The target is a pyridoxamine 5'-phosphate oxidase N-terminal domain-containing protein from Actinomycetota.

Target sequence: MTDKNDGHGLHPRVKELASGENFAALTTIMPDGHPQTQVMWDDADSDHLLINTEVHRQKFKNVERDPTVTLTIWEKDDPYNFVEVRGEVVEKAKGPEAREHIDELSHKYHGRAYGTPIRSERVVLRIAPLRQVIRTPS

Starting minibinder sequence: MTIMEELIAIAGAVVEAEDKNDQEKVAYYQKLWADRTEAAYSSGQITKAQKDEVFQALVEFRQ

Predicted complex (target, then binder):
């Protein structure tokens, strides 16, 4: 049996919170070095945290220049139960995948397809974890 | 324009100002949004569920 948990993949708790309806605080680095934090919908695949955004937004410009990010994800009804992931953006996926993914996120968080006008290209940010901090009451 | 449509439009204005790095407009629209939303809720013009919908719209617009 191959042990798939000995690498640098997502901690199971991080994946659990990201896959749920929990919000994430995404921090990116501004051109002057100051951090910018915004609350985002989030997701996870087998190895990466996922954030979907548009290429005109400041957060995309930030990660395009400096891939360093931090995500804090807290349990919806228990903010003492949270995870912090320090990571980096390793892929920026555009096209039909990104368009489909924002609809999937909208269904997860809002119960319907994404209805906000799209004003620039959608992009999925794949975030590889460098450090993962788990805070749970038990 | 309904009260819900107004509150959601102001949330859009916040995000538009953020996208343009216009910190004066961010401050103006953020305060307007917060004040108008709380006033509508406390006066009974919108329900708790509708207030939550307005907050969700702000998060959605920031995607």
């Amino acid at each position: 049996m191959t042990d798939k948990n000995d690498g640098h993949g997502l901690h199971p708790r991080v994946k659990e919170l990201a896959s749920g309806e929990n919000f994430a605080a995404l921090t990116t680095i501004m051109p002057d070095g100051h951090p910018q934090t915004q609350v985002m919908w989030d997701d996870a695949d087998s190895d990466h945290l996922l954030i979907n955004t548009e290429v005109h937004r400041q957060k995309f410009k930030n990660v395009e220049r400096d891939p360093t990010v931090t995500l804090t994800i807290w349990e919806k009804d228990d903010p003492y139960n949270f995870v912090e992931v320090r990571g980096e953006v390793v892929e920026k996926a555009k096209g039909p995948e990104a368009r489909e993914h924002i609809d999937e996120l909208s269904h997860k968080y809002h119960g319907r397809a994404y209805g906000t006008p799209i004003r620039s290209e959608r992009v999925v940010l794949r975030i590889a974890p460098l450090r993962q901090v788990i805070r749970t009451p038990s | 324009m309904t009260i819900m449509e107004e509150l959601i439009a102001i949330a859009g204005a916040v995000v538009e100002a953020e996208d343009k790095n216009d910190q004066e407009k961010v401050a103006y629209y953020q305060k307007l949004w917060a004040d108008r939303t709380e006033a509508a809720y406390s006066s009974g013009q919108i329900t708790k569920a509708q207030k939550d919908e307005v907050f969700q719209a702000l998060v959605e617009f920031r995607q």

Every structure and effect on binding here is computed, not measured, reflecting a prediction model's assessment of the interface.

What does Val59Leu/Phe61Lys do to the binder? Both residues lie in helix 3, where Val59 rests against target Phe23 and Val39, while Phe61 contacts target Thr116 and hydrogen-bonds through its backbone to target Arg57.

Prediction: The mutant outperforms the start in silico and becomes the parent sequence. Leu59 keeps the same partners, perhaps filling that nonpolar patch better, and Lys61 keeps the backbone bond. Binder Glu60 gains a hydrogen bond to the backbone of target Gly115. This comparison cannot separate the two mutations.

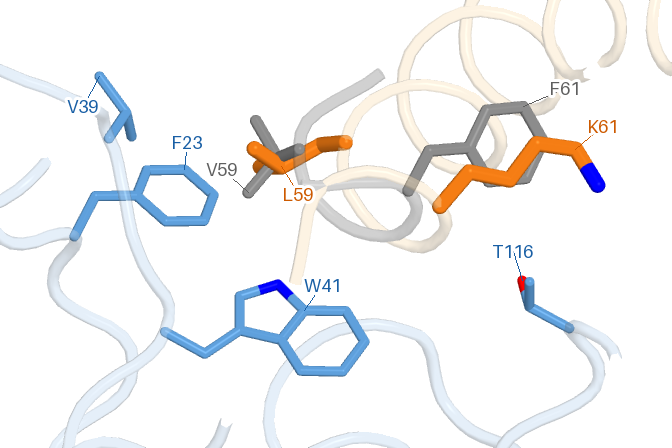
Val59Leu/Phe61Lys, with old side chains gray, new ones orange, and target Phe23, Val39, Trp41 and Thr116 blue. Each close-up shows one of several predicted models, with close polar atoms joined by dashes; the discussion ignores those that don't recur across predictions.

How does Gly12Ala/Asp19Ile fare in helix 1? Gly12 has no consistent target partner, whereas Asp19 hydrogen-bonds to target His56 and forms salt bridges with target Arg57 and Arg119.

Prediction: Predicted binding is improved, and both mutations are kept. Ala12 stays out of the interface, Ile19 only grazes His56 and Arg57, and binder Glu16 now pairs with Arg119. Alanine may steady the helix, and isoleucine may avoid the cost of stripping water from a charge.

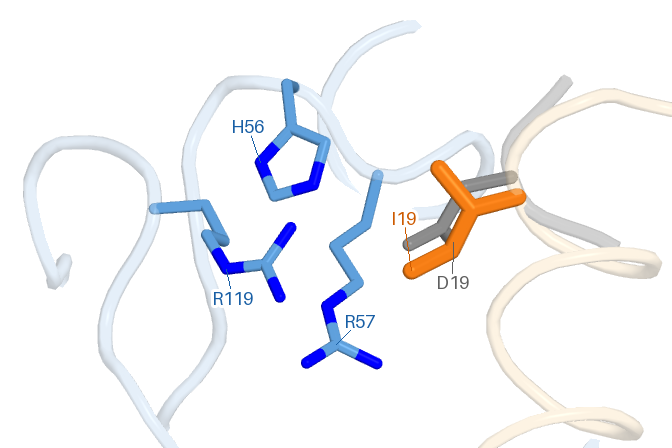
Asp19Ile beside target His56, Arg57 and Arg119.

What follows from Lys61Thr/Gln63Trp? In the parent sequence, Lys61 contacts target Arg57 and Thr116. The terminal Gln63 lies against target Met40 and Trp41 and hydrogen-bonds to the Trp41 backbone, while its own backbone bonds to target Thr53 and Arg122.

Prediction: The pair is computed to be strongly unfavorable and is dropped. The binder cannot be placed reliably, so new contacts are unknown. Tryptophan may be too bulky for the glutamine's site.

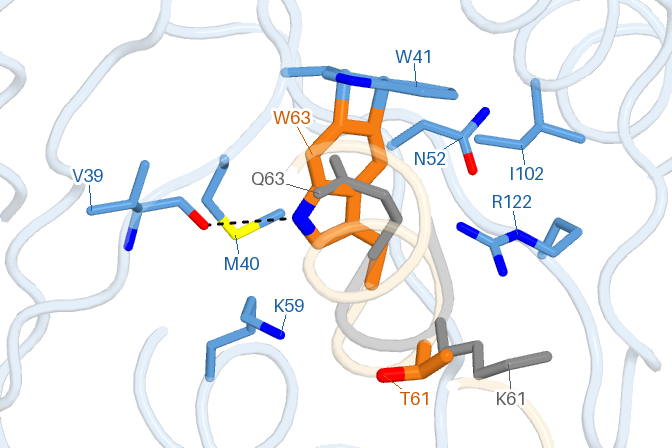
Lys61Thr/Gln63Trp with target residues including Met40, Trp41 and Arg122.

What happens with Gln56Arg/Glu60Arg in helix 3? Gln56 leans on target His110. Glu60 nestles among target Trp41, His110, Tyr114 and Gly115, hydrogen-bonding to His110, Thr116 and the backbone of Gly115 and Thr116.

Prediction: This mutant underperforms severely in silico and is discarded. No dependable bound arrangement emerges. A site rich in hydrogen-bond donors probably suits a carboxylate far better than a long, positive arginine.

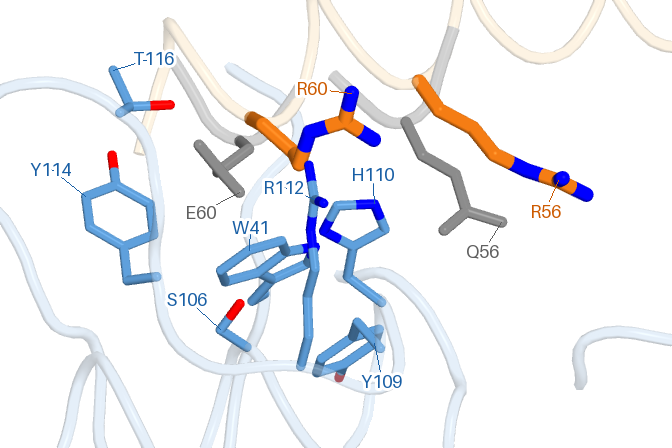
Gln56Arg/Glu60Arg with target residues including Trp41, His110, Tyr114 and Thr116.

How does the interface respond to Val15Phe/Leu59Phe? Val15, in helix 1, brushes target Arg57, and Leu59 sits on target Phe23, Val39 and Trp41.

Prediction: Predicted binding is greatly reduced, so the parent sequence stands. Phe15 lies against Arg57 and Phe59 additionally reaches target Met40, but binder Glu53 loses its hold on target His110. One or both rings may shift how the binder sits.

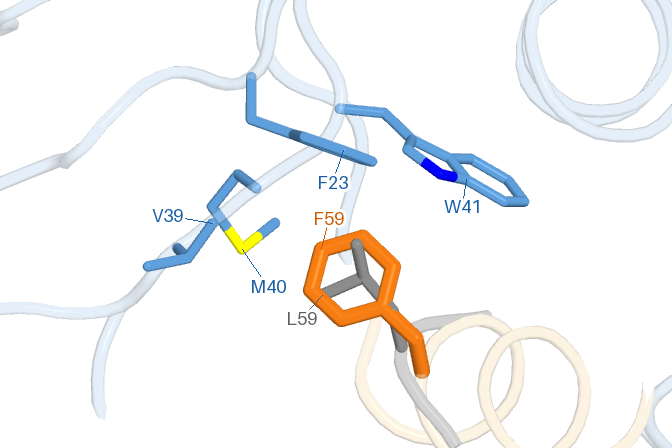
Leu59Phe against target Phe23, Val39, Met40 and Trp41.

What is the effect of Ile19Asp/Leu59Val, which restores two starting residues? Ile19 lightly touches target His56 and Arg57, while Leu59 covers target Phe23, Val39 and Trp41.

Prediction: The reversion is computed to be unfavorable and is not kept. Asp19 regains its bonds to His56 and Arg57 and Val59 retains the leucine's partners, but binder Glu16 loses target Arg119 and binder Glu60 packs less extensively. Those losses may outweigh the recovered bonds.

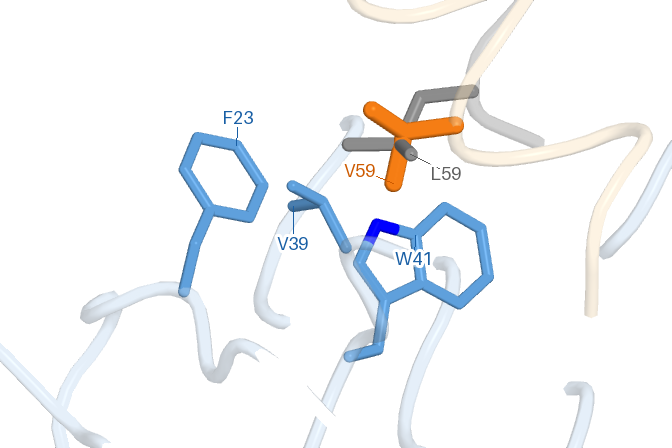
Leu59Val against target Phe23, Val39 and Trp41.

What about Arg62Ile, at the end of helix 3? Arg62 hydrogen-bonds through its backbone to target Lys59.

Prediction: The mutant underperforms by a wide margin in silico and is set aside. The backbone bond survives, though binder Leu59 loses target Trp41. The contacts hardly explain so large an effect; a beta-branched residue may disturb the helix end.

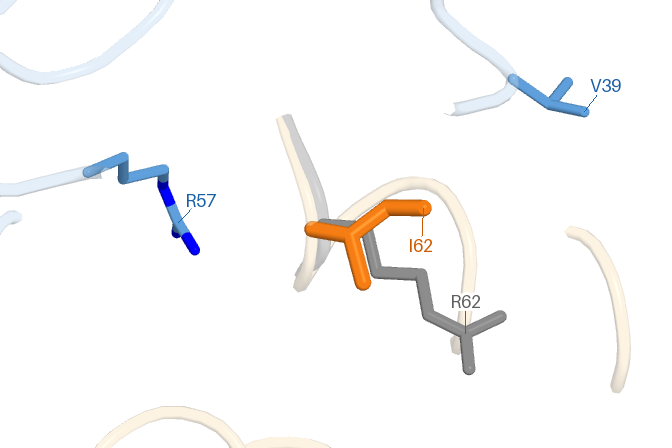
Arg62Ile near target Val39 and Arg57.

How does Val15Glu compare with the parent sequence? The valine makes only glancing contact with target Arg57.

Prediction: Predicted binding is sharply reduced, and valine stays. Glu15 still only skims Arg57, forming no salt bridge. Binder Ile19 gains target Arg119, but binder Glu16 loses its bridge there and binder Glu60 loses some packing. An unpaired charge beside the interface is plausibly costly.

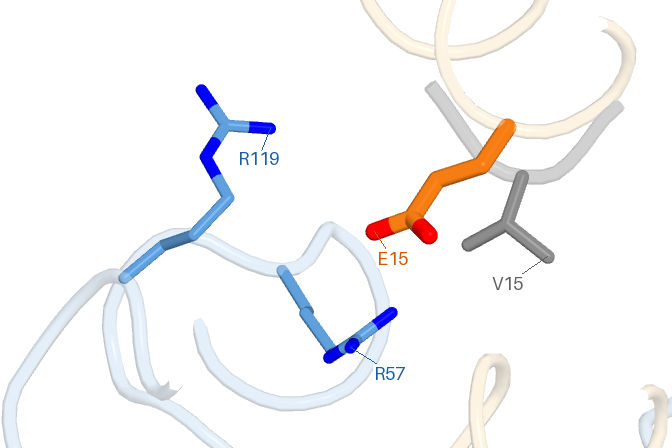
Val15Glu near target Arg57 and Arg119.

What does Glu53Ile/Leu59Val do in helix 3? Glu53 hydrogen-bonds to target His110 and forms a salt bridge with target Arg112, while Leu59 meets target Phe23, Val39 and Trp41.

Prediction: The combination is computed to be unfavorable, and neither mutation is retained. Ile53 finds no lasting partner, and Val59 no longer reaches Val39. Lost polar bonds, reduced packing or both could be responsible.

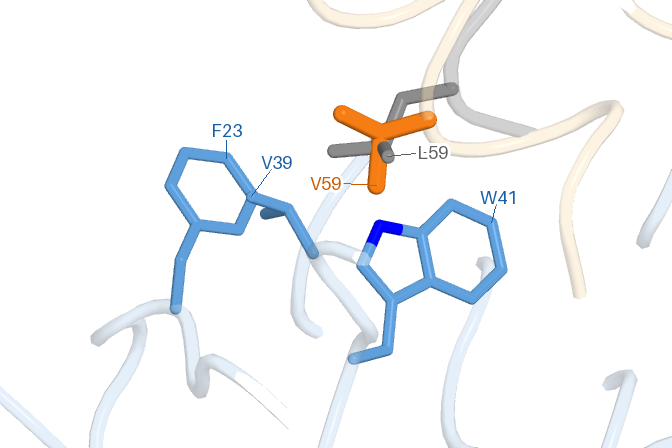
Leu59Val with target Phe23, Val39 and Trp41.

What if two acids become amides, in Glu16Gln/Glu60Asn? Glu16 pairs with target Arg119, and Glu60 engages target Trp41, His110 and the loop from Tyr114 to Thr116.

Prediction: Predicted binding is much reduced, so both acids remain. Gln16 loses its partner. Asn60 still contacts Trp41, His110 and Tyr114 but gives up the hydrogen bonds to Gly115 and Thr116, suggesting that the loop calls for glutamate's reach and charge.

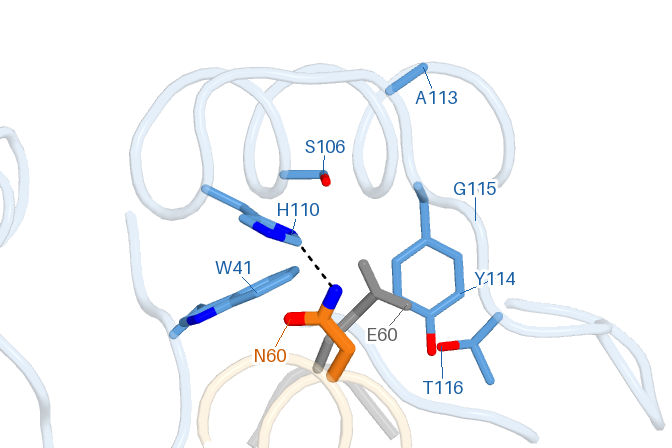
Glu60Asn with target residues including Trp41, His110, Gly115 and Thr116.

How does Gln56Met fare? The glutamine, in helix 3, contacts only target His110.

Prediction: The mutation is computed to be favorable and joins the parent sequence. Met56 keeps His110 and also reaches target Phe23, Trp41 and Tyr109. Its flexible, nonpolar side chain probably fits this aromatic cluster better than an amide does.

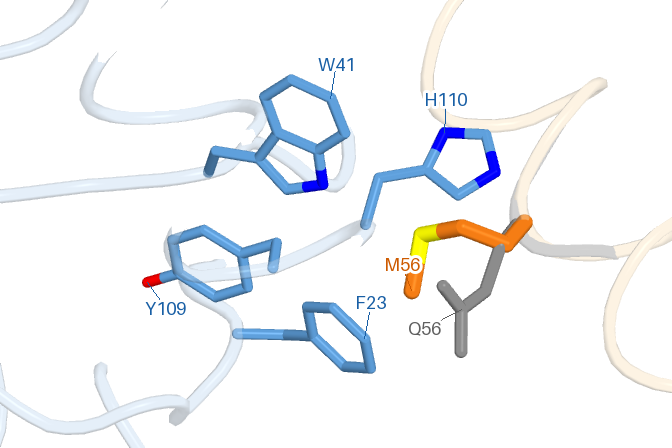
Gln56Met among target Phe23, Trp41, Tyr109 and His110.

What results from Lys61Asn? Lys61 rests on target Thr116, with its backbone bonded to target Arg57.

Prediction: The mutant underperforms in silico, and lysine is retained. Asn61 keeps the backbone bond but leaves Thr116, and binder Glu60 shifts its packing from target Gly115 to Thr116. Asparagine's shorter reach and weaker helix preference may both matter.

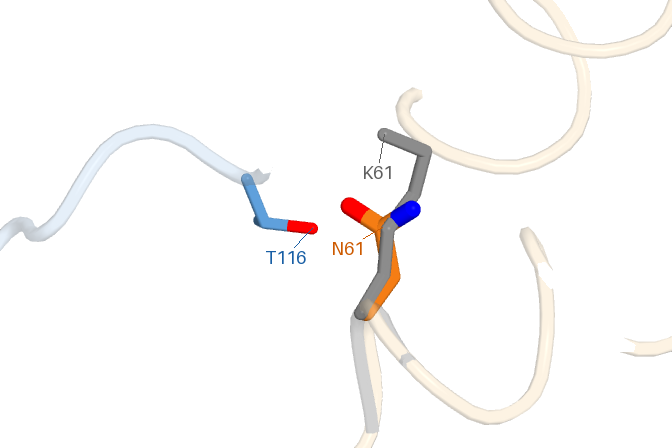
Lys61Asn beside target Thr116.

What does Ile19Asp do on its own? In the current parent sequence, Ile19 lies against target Arg57.

Prediction: Predicted binding is reduced, so isoleucine stays. Asp19 hydrogen-bonds to target His56 and forms a salt bridge with Arg57, while binder Glu60 loses its packing against target Gly115. The polar bonds may not repay the cost of desolvating aspartate.

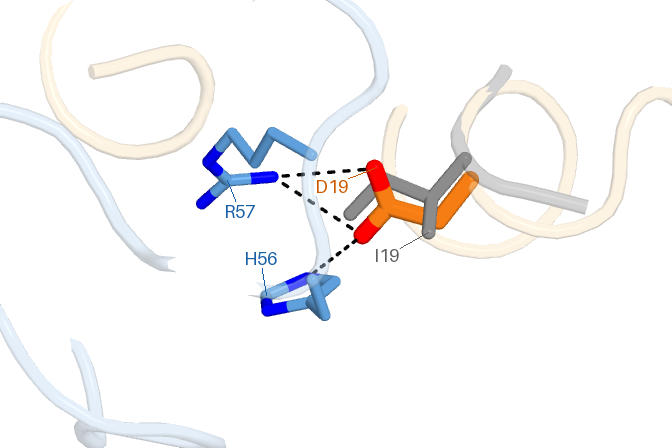
Ile19Asp beside target His56 and Arg57.

How does the reversion Lys61Phe compare? Again, the lysine contacts target Thr116 and, through its backbone, target Arg57.

Prediction: It is computed to be unfavorable and is dropped. Phe61 preserves both contacts, but binder Glu60 loses its backbone bond to target Tyr114 and its packing against target Gly115. Lysine may seat the neighboring glutamate better than either phenylalanine or asparagine does.

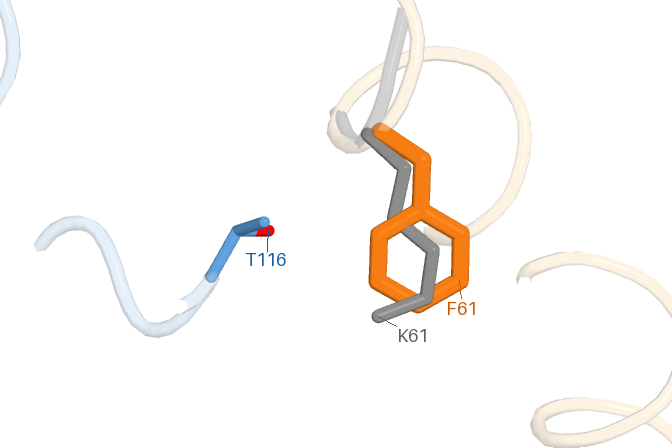
Lys61Phe beside target Thr116.

What happens with Glu53Tyr/Glu60Leu? Glu53 bonds to target His110 and Arg112, and Glu60 to His110 and the target loop from Tyr114 to Thr116.

Prediction: The mutant falls far below the parent sequence in silico and is discarded. Its position on the target is too uncertain to assign contacts. Removing both carboxylates likely dismantles the polar network around His110.

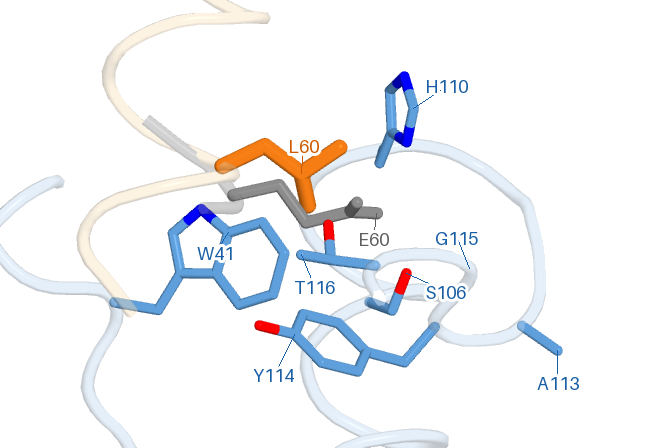
Glu60Leu with target residues including Trp41, His110, Tyr114 and Thr116.

What is the effect of Leu59Phe/Lys61Asn? Leu59 meets target Phe23, Val39 and Trp41, and Lys61 meets target Arg57 and Thr116.

Prediction: The pair is computed to be highly unfavorable and is not carried forward. Phe59 again adds target Met40, and Asn61 keeps both partners. However, binder Met56 loses Phe23, binder Ile19 loses Arg57, and binder Glu60 no longer rests against target Gly115. The ring may crowd the interface, although neither mutant containing Phe59 isolates it.

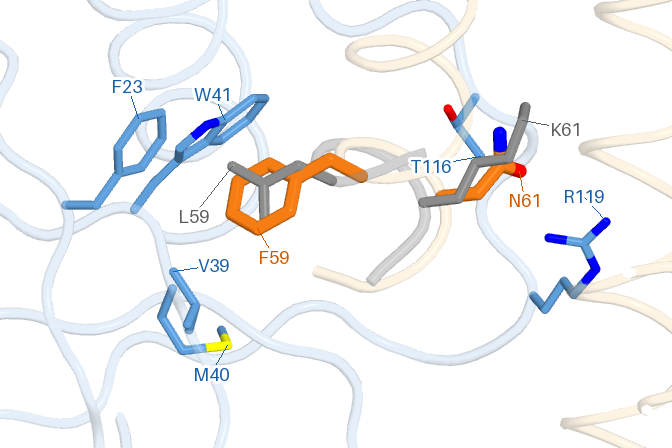
Leu59Phe/Lys61Asn with target residues including Phe23, Met40, Trp41 and Thr116.

What does Asn21His/Ala57Leu do? Asn21, in a binder loop, has no regular target partner, and Ala57, in helix 3, just brushes target His110.

Prediction: Predicted binding is essentially unchanged, and the parent sequence stands. His21 touches and hydrogen-bonds to target Gln58, and Leu57 settles against His110. These added contacts may be too peripheral to matter.

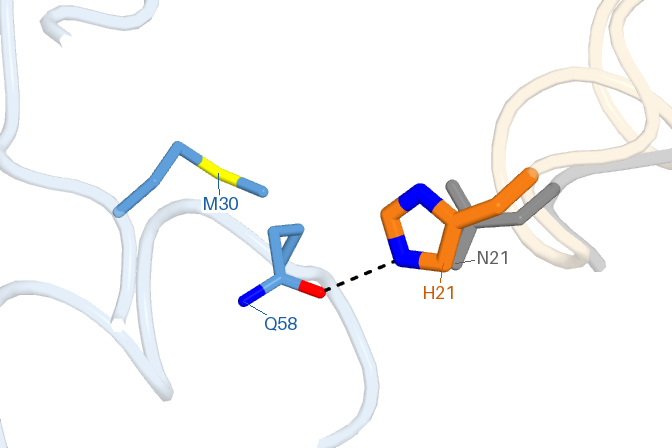
Asn21His near target Met30 and Gln58.

The best design carries Gly12Ala/Asp19Ile/Gln56Met/Val59Leu/Phe61Lys. It far outperforms the start in silico, and its interface is predicted with confidence.

Final sequence: MTIMEELIAIAAAVVEAEIKNDQEKVAYYQKLWADRTEAAYSSGQITKAQKDEVFMALLEKRQ

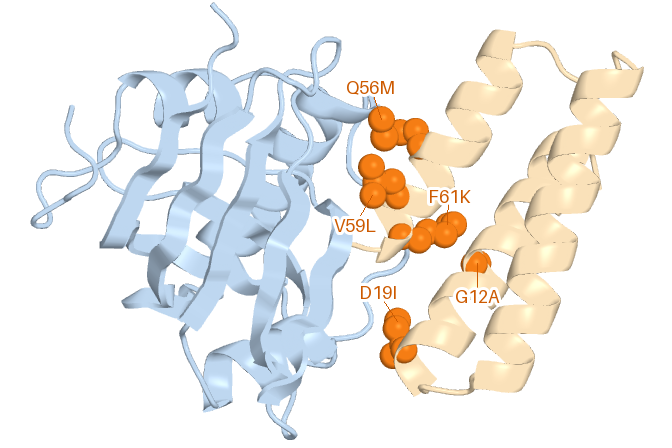
The final complex, with the target pale blue, the binder pale orange, and side chains that differ from the start as orange spheres.

The predictions favor an interface carried by the binder's helix 3 and C-terminus. Nonpolar, nonaromatic side chains, Met56 and Leu59, cover the patch around target Phe23 and Trp41. Binder Glu60 supplies a carboxylate for target His110 and the Gly115–Thr116 backbone, while binder Glu53 pairs with target Arg112. The binder's favored ending is Lys61, Arg62 and Gln63, and in its helix 1, isoleucine is preferred over aspartate at 19.

The predictions argue directly against glutamate at binder position 15, isoleucine at 62, and asparagine or phenylalanine at 61. On the evidence of paired mutations only, they also discourage replacing Glu53 or Glu60, and placing large rings at 15, 59 or 63. Extra contacts alone do not ensure better predicted binding, especially when existing ones are disturbed.